Side-chain swaps in a nanobody against a bacterial tRNA-binding protein

The site on this bacterial tRNA-binding protein posed a mixed chemical problem. Hydrophobic loop side chains lay beside acidic and basic ones, so a binder had to cover greasy surface while accommodating charges and polar backbone. The binder here was a nanobody (VHH). All structures and binding changes came from a computational model that judged predicted interfaces, and none was measured.

Target sequence: MAAQAPDPASPTPPPIAPVITIEDFARVSVRVGTVVDAQPFPEARKPAIRLWVDFGPPLGVRQSSAQLTVHYTPDRLIGRQVLAVVNLPPRRVAGFESQVLVLGLPDGNGDVVLLRPDFLVPNGGAMY

Starting nanobody: EVQLVESGGGLVQAGGSLRLSCVASGIDISGDRLAWYRQPPGNERDWVATIQEDVTLYADSVKGRFTVSRDNAKNTLYLQMNSLEPEDTATYYCWDDTNDIWGQGTLVTVSS

The predicted pose of the binder on its target:
């Protein structure tokens, strides 16, 4: 899955989606992992960084493409914990298989700011 | 003046051990998210290990060989490095992620 930021041209939040159940929420598997490698992604149409994220067993290392070049460089990403959706189908972005959706929020300019746990937690921890 | 100062680097033969220290002054690092990074000669900086409270995380390349720890009474972060390999040769830096402060580094050279 290519990690895509929310539309940066929209400074207001999108409308709240229709009501869901707690069971609907539980079907989205969001896990914490640590970035163990990051590389520039010049082949991508929009500026992006390729990430390899270790979620611990049983998932191990998964890769992702994310539009992070405004606030981040590859060297500043390595060692950082991130949150990702891990149960979406993979996507190919410019020949790179993006396996998880790394999560972020738009800042005041619509540029991506990553989510991470407030305190260090074990890799593979599930959001609830 | 706030500083992190690494020490304990040096030359060691493959298979050997070293313990690095990172002493903080001017701040209390208790409870902070603290990390070790290393920069091999001619290469980019790599993450080694992170500790906060009782949680530790390790890069796969060092897992089982390196141990990060801290002594809050001495305001000090440690890295115990065992079973050293030539690939471990690098300048090692400590980082207080919570306050965004880096040490100046200590060189570790592992000879074959």
């Amino acid at each position: 899955m290519a990690a895509q930021a929310p539309d940066p041209a929209s400074p207001t939040p999108p409308p709240i989606a229709p009501v869901i159940t707690i069971e609907d929420f539980a079907r989205v598997s969001v896990r914490v992992g640590t970035v163990v490698d990051a590389q520039p992604f010049p082949e991508a149409r929009k500026p992006a960084i390729r990430l390899w994220v270790d979620f611990g067993p049983p998932l191990g290392v998964r890769q992702s493409s994310a539009q992070l070049t405004v606030h981040y460089t590859p060297d500043r990403l390595i060692g950082r914990q991130v949150l990702a959706v891990v149960n979406l189908p993979p996507r190919r972005v410019a020949g790179f298989e993006s396996q998880v959706l790394v999560l972020g929020l738009p800042d005041g300019n619509g540029d991506v700011v990553l989510l991470r746990p407030d305190f260090l937690v074990p890799n593979g921890g599930a959001m609830y | 003046e706030v500083q992190l100062v690494e020490s304990g680097g040096g030359l060691v033969q493959a298979g050997g051990s070293l313990r690095l220290s990172c002493v903080a002054s001017g701040i209390d690092i208790s409870g902070d998210r603290l990390a070790w990074y290393r920069q091999p000669p001619g290469n980019e900086r790599d993450w080694v290990a992170t500790i906060q409270e009782d949680v530790t995380l390790y890069a796969d390349s060092v897992k089982g060989r390196f141990t990060v720890s801290r002594d809050n009474a001495k305001n000090t972060l440690y890295l115990q490095m065992n079973s050293l390999e030539p690939e471990d040769t690098a300048t090692y830096y400590c980082w207080d992620d919570t306050n965004d402060i880096w040490g100046q580094g200590t060189l570790v050279t592992v000879s074959s």

Numbering ran sequentially along each chain, without an antibody scheme. At the start, the binder's CDR2 lay against the target loop from Phe119 to Pro122, while framework residues Tyr37 and Trp47 met target Ile78. Each mutant was made from the template, meaning the best nanobody so far, which was initially the starting design.

The first mutant combined Thr50 to Tyr with Leu57 to Gly, both in CDR2. Both old residues had touched target Leu120, and the leucine also reached target Gln81. The prediction: a far worse binder. No reliable pose emerged. Tyrosine may have crowded Leu120 while glycine uncovered it.

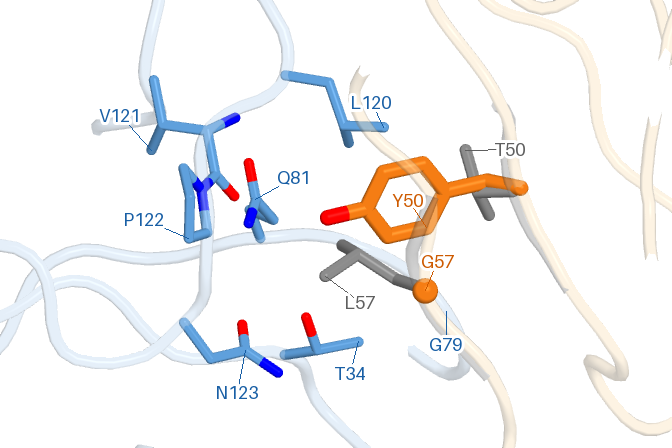
Thr50 to Tyr and Leu57 to Gly are laid onto the template's pose near target Gln81 and Leu120, with old side chains gray, new ones orange and target residues blue. Dashes in these pictures mark polar contacts in a single prediction; some don't hold up in repeat predictions, and the text doesn't count them.

Gln52 to Phe came with Val55 to Phe, also in CDR2. The glutamine had rested against target Phe119 and Leu120, hydrogen-bonding to the latter's backbone, and the valine had covered target Leu120, Val121 and Pro122. Owing to these swaps, the modelled complex weakened greatly. Its geometry was uncertain, but a phenyl ring cannot make glutamine's hydrogen bond, which was one plausible cost.

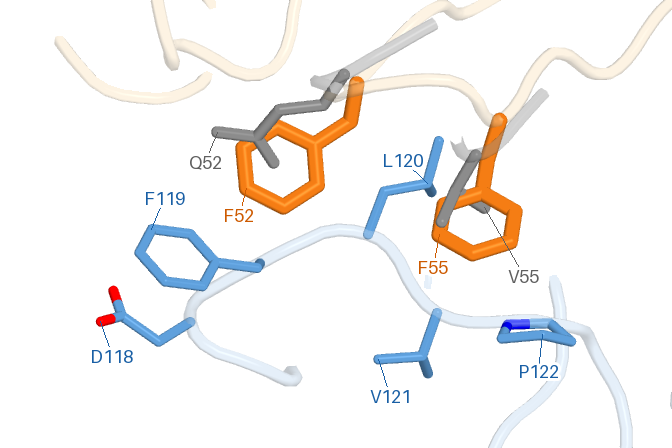
Gln52 to Phe and Val55 to Phe are shown beside target Phe119, Leu120 and Pro122.

Arg33 to Ser, in CDR1, was paired with Leu57 to Met. The arginine had hydrogen-bonded to the backbone of target Pro117 and Asp118, despite the nearby positive charge of target Arg116. The leucine had met target Gln81 and Leu120. Set against the template, this mutant was a much weaker predicted binder. It could not be placed with confidence, perhaps because serine was too short to reach that backbone.

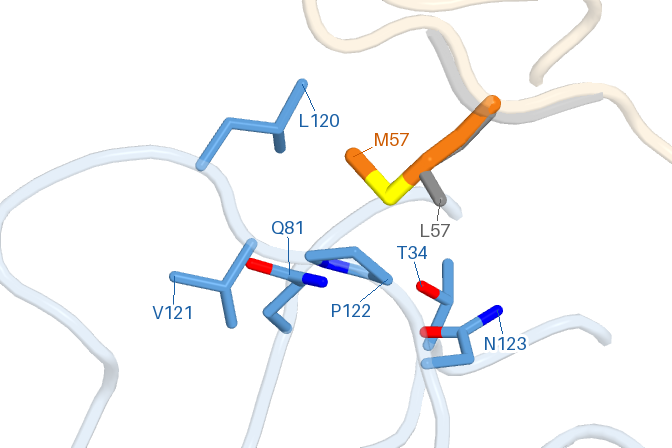
Leu57 to Met is laid onto the template's pose near target Gln81 and Leu120.

Val55 to Leu and Leu57 to Asn replaced the residues lying against target Leu120 through Pro122 and against target Gln81 and Leu120, respectively. The computed result: essentially no change in binding, so the template stayed. Leu55 kept the valine's contacts, while Asn57 traded packing for a hydrogen bond to target Thr34. Gains and losses may have cancelled.

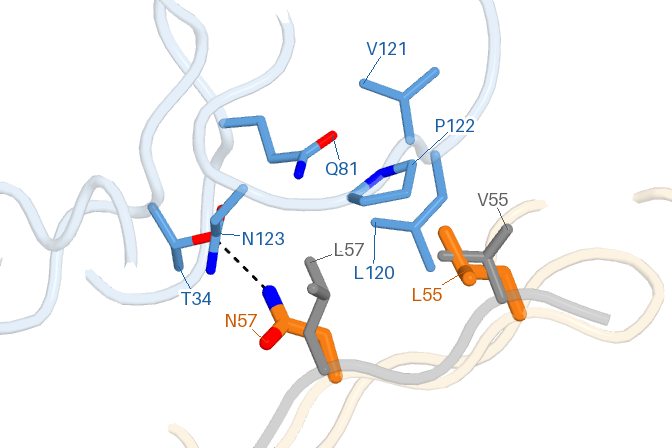
Val55 to Leu and Leu57 to Asn are shown with target Thr34, Leu120 and Pro122.

Glu53 to Arg, in CDR2, accompanied Leu57 to Ile. The glutamate had lacked a steady partner, and the leucine had touched target Gln81 and Leu120. With these swaps the predicted complex strengthened, and both entered the template. Arg53 lay against target Phe119, while Ile57 added target Thr34 to the leucine's contacts. Arginine's flat, charged end suits an aromatic ring, although either swap could have supplied the gain.

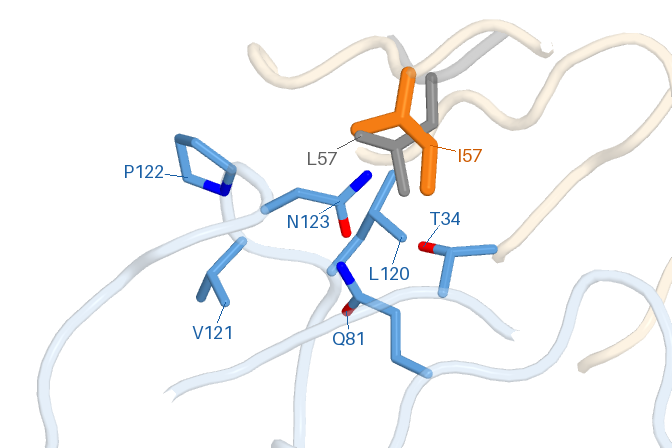
Leu57 to Ile is shown with target Thr34, Gln81 and Leu120.

Arg33 to Tyr was combined with Ile57 to Thr. In this template the arginine sat near target Arg116, and the isoleucine touched target Thr34, Gln81 and Leu120. Compared with the template, the mutant was expected to bind far more weakly. No dependable pose was found. Any relief of charge repulsion was apparently outweighed, possibly by a rigid ring at position 33 or poorer packing at 57.

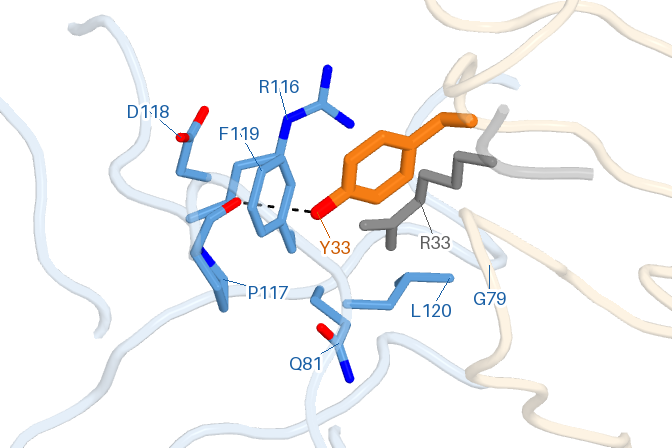
Arg33 to Tyr is shown near target Arg116, Pro117 and Asp118.

Arg33 to Glu reversed the charge near target Arg116, and Arg53 to Val shortened the side chain resting on target Phe119. The model's verdict: a far worse binder. Glutamate might have attracted Arg116, but there was no trustworthy pose, and the contacts left the loss unexplained.

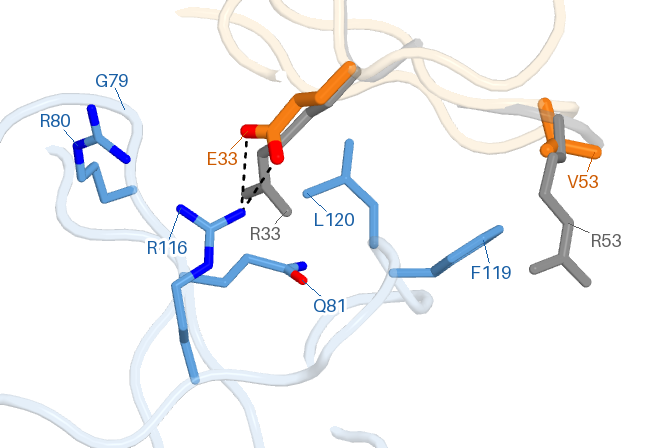
Arg33 to Glu and Arg53 to Val are shown with target Arg116, Phe119 and Leu120.

Thr50 to Gly removed a side chain touching target Leu120, while Asp97 to Ala, in CDR3, removed the salt-bridge partner of target Arg116. Owing to the pair, the computed complex weakened sharply. Gly50 only grazed Leu120, and Ala97 had no lasting contact. Binder Arg33 settled against Leu120 and binder Lys63 paired with target Asp54, but these gains apparently could not repay the losses.

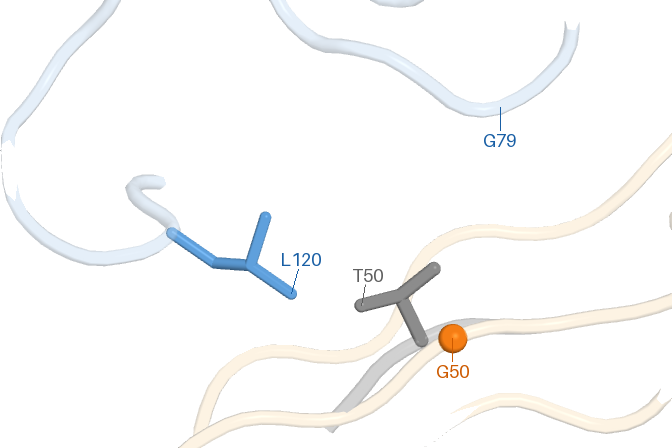
Thr50 to Gly is shown beside target Gly79 and Leu120.

Thr50 to Gln and Arg53 to Tyr altered the residues touching target Leu120 and Phe119, respectively. Against the template, this mutant was a far weaker binder in the model. Its placement was unresolved. Glutamine, like tyrosine earlier, may have been too large for position 50, though neither was tested alone.

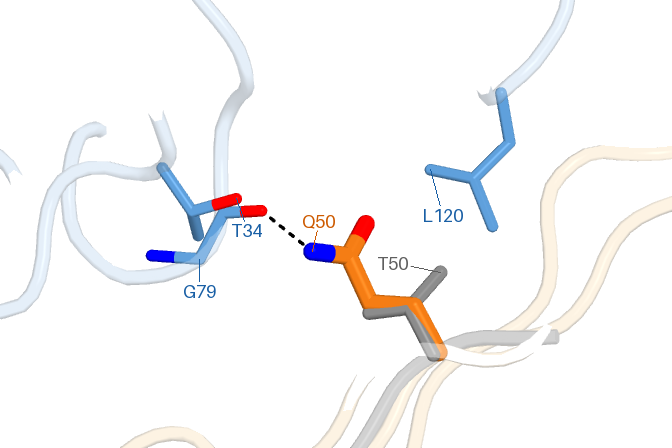
Thr50 to Gln is shown with target Thr34, Gly79 and Leu120.

Ile57 to Val was joined by Asp97 to Ile. The old residues had provided packing against target Thr34, Gln81 and Leu120 and the salt bridge to target Arg116, respectively. The prediction: a much worse binder. Val57 retained only Leu120, and Ile97 found no stable partner. Binder Lys63 again paired with target Asp54, seemingly a poor substitute for the lost bridge and packing.

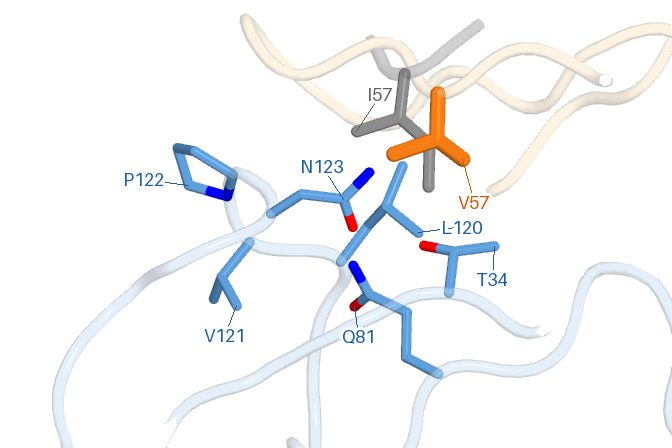
Ile57 to Val is shown near target Thr34, Gln81 and Leu120.

Gln52 to Leu was then tried with Ile57 to Val. The glutamine had touched target Phe119 and hydrogen-bonded to the Leu120 backbone, and the isoleucine had spanned target Thr34, Gln81 and Leu120. These swaps left the modelled complex much weaker, with no convincing pose. Leucine is close to glutamine in size, so lost hydrogen bonding was a plausible cause, alongside valine's shorter reach.

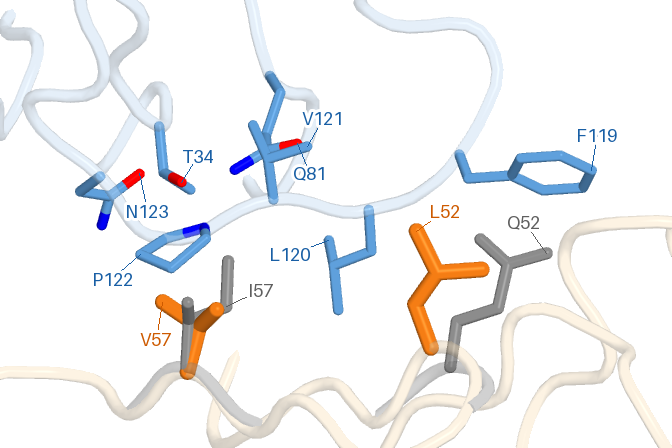
Gln52 to Leu and Ile57 to Val are laid onto the template's pose near target Gln81, Phe119 and Leu120.

Thr50 to Ser trimmed a residue touching target Leu120, and Val55 to Met lengthened the one over target Leu120, Val121 and Pro122. Set against the template, the mutant was a stronger predicted binder, and both swaps were carried forward. Each position kept its partners. Elsewhere, binder Arg33 and Tyr37 gained packing against target Arg116 and Ile78, respectively, and binder Asp100 formed a salt bridge with target Arg76. A smaller serine and a flexible methionine may have let the whole face settle more closely.

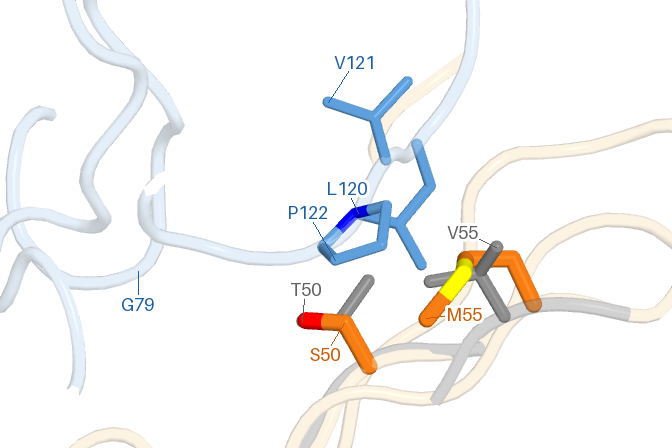
Thr50 to Ser and Val55 to Met are shown with target Gly79, Leu120 and Pro122.

Ile57 to Leu, a reversion, came with Asp100 to Glu in CDR3. The isoleucine had by now been touching target Gln81 and Leu120, and the aspartate had paired with target Arg76. The computed outcome: a better binder, which became the template. Leu57 kept only Gln81, Glu100 had no steady partner, and binder Ser50 loosened from Leu120 as binder Arg33 moved against it. These contacts did not readily explain the gain.

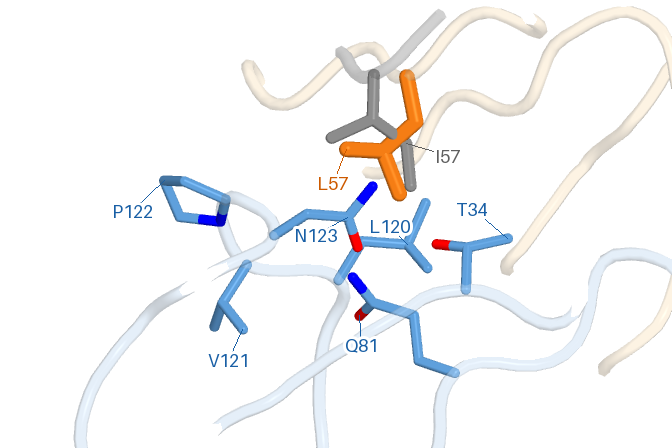
Ile57 to Leu is shown beside target Thr34, Gln81 and Leu120.

Arg33 to Gln was paired with Leu57 to Phe. The arginine, still near target Arg116, had hydrogen-bonded to the target's Asp118 backbone and leaned on its Leu120. The leucine had touched target Gln81. Owing to these swaps, the predicted complex weakened greatly, and no pose was credible. Glutamine may have lacked the reach, or phenylalanine the room.

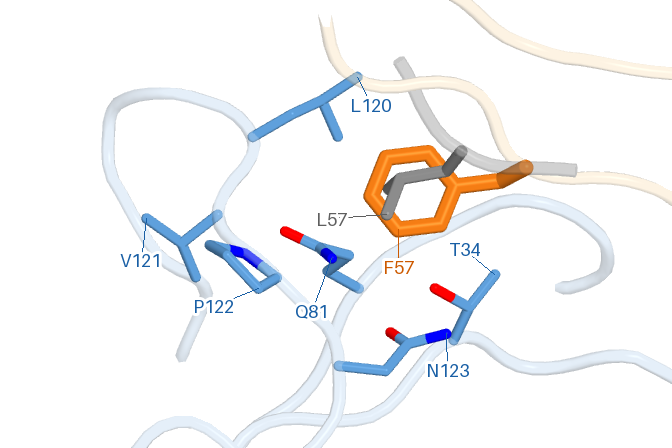
Leu57 to Phe is shown with target Thr34, Gln81 and Leu120.

Ser50 to Thr accompanied Gln52 to Asn. The serine had only brushed target Gly79 and Leu120, whereas the glutamine had held target Phe119 and both the side chain and backbone of Leu120. Relative to the template, this mutant was predicted to bind far more weakly. Thr50 met Leu120, and Asn52 kept the hydrogen bond but lost Phe119. Binder Arg33 left Leu120 and bonded to the backbone of target Pro117. Glutamine's length probably mattered, although threonine may also have displaced the arginine.

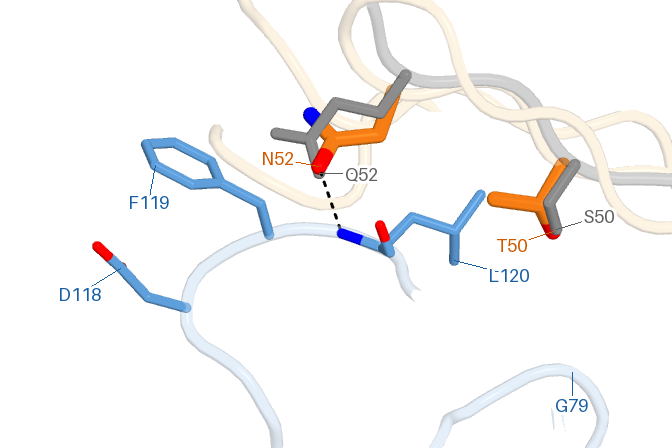
Ser50 to Thr and Gln52 to Asn are shown near target Gly79, Phe119 and Leu120.

Met55 to Trp and Leu57 to Thr replaced the residues lying against target Leu120 through Pro122 and against target Gln81, respectively. The modelled result: a far worse binder, without a reliable pose. As with phenylalanine earlier, a rigid ring may have fitted position 55 poorly, but the threonine could equally have been responsible.

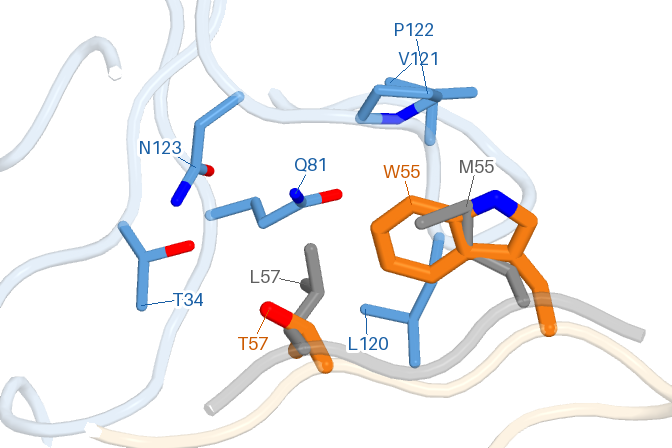
Met55 to Trp and Leu57 to Thr are shown with target Gln81, Leu120 and Pro122.

Arg33 to Lys came with Ser50 to Ala. The arginine had engaged the target's Asp118 backbone and Leu120, and the serine had skimmed target Gly79 and Leu120. With this pair, the computed complex weakened. Both new residues touched Leu120, but Lys33 lost the backbone hydrogen bond while remaining near target Arg116. Lysine seemed to keep arginine's electrostatic cost without its compensation.

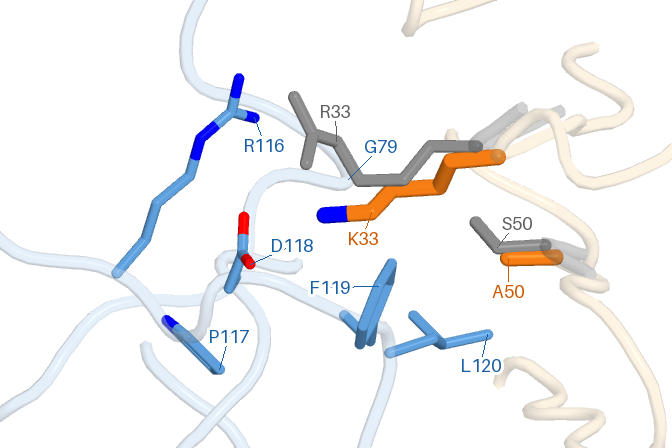
Arg33 to Lys and Ser50 to Ala are shown beside target Arg116, Asp118 and Leu120.

Arg33 to Glu was combined with Asp97 to Thr. The arginine had contacted target Asp118 and Leu120, and the aspartate had paired with target Arg116. Set against the template, the mutant was a weaker predicted binder. Glu33 formed its own salt bridge with Arg116 and still touched Leu120, but the backbone hydrogen bond was gone and Thr97 scarcely reached Arg116. Relocating the bridge apparently did not make up for what was removed.

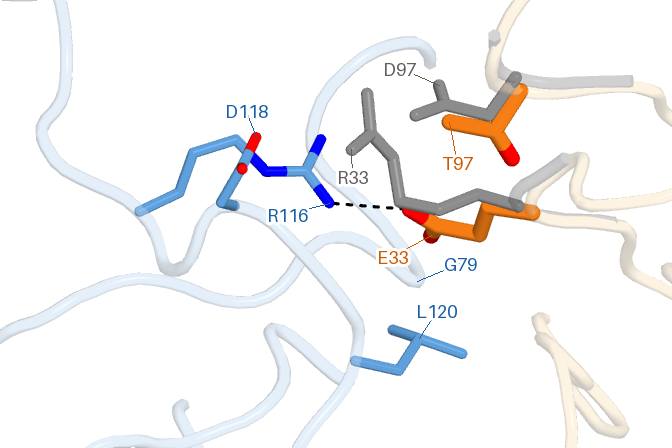
Arg33 to Glu and Asp97 to Thr are shown with target Arg116, Asp118 and Leu120.

The best design overall was the template produced by Ile57 to Leu and Asp100 to Glu. It differed from the start by Thr50 to Ser, Glu53 to Arg, Val55 to Met and Asp100 to Glu, with position 57 back at leucine. It was predicted to bind far better than the starting nanobody, and its interface was modelled with confidence.

Final nanobody: EVQLVESGGGLVQAGGSLRLSCVASGIDISGDRLAWYRQPPGNERDWVASIQRDMTLYADSVKGRFTVSRDNAKNTLYLQMNSLEPEDTATYYCWDDTNEIWGQGTLVTVSS

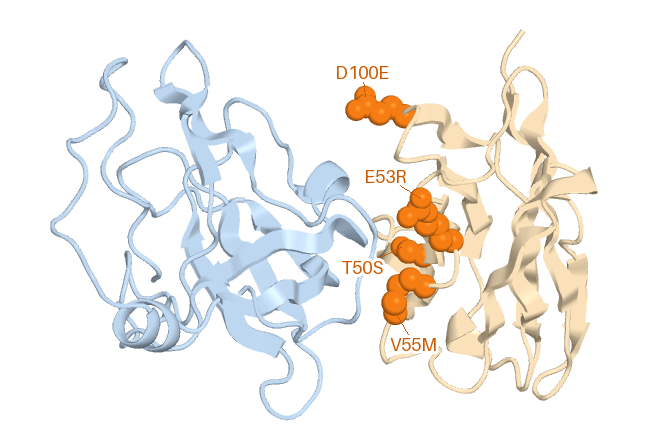
The whole final complex is shown with the target pale blue, the binder pale orange and the side chains that differ from the start as orange spheres.

Because every mutant carried paired swaps, preferences at single positions remained inferences. The predictions favored a binder that gripped the target loop around Leu120 through both packing and backbone hydrogen bonds. Binder Gln52 did both, with an amide long enough to reach target Phe119. Binder Arg33 bonded to the target's Asp118 backbone, and every mutant replacing it fared worse, despite its like-charged neighbor, target Arg116. That neighbor was best met by the binder's acidic Asp97. Framework Tyr37 and Trp47 covered target Ile78 but were never varied.

Around this core, the predictions favored a binder with a small serine at 50, arginine at 53 against target Phe119, a flexible hydrophobic methionine at 55, and leucine or isoleucine at 57, where asparagine was also tolerated in one pairing. A salt bridge from position 100 appeared dispensable. They disfavored designs with bulk or glycine at 50, aromatic rings at 52, 55 or 57, or a side chain as short as glycine, valine or threonine at 57, and any that gave up Arg33, Gln52 or Asp97.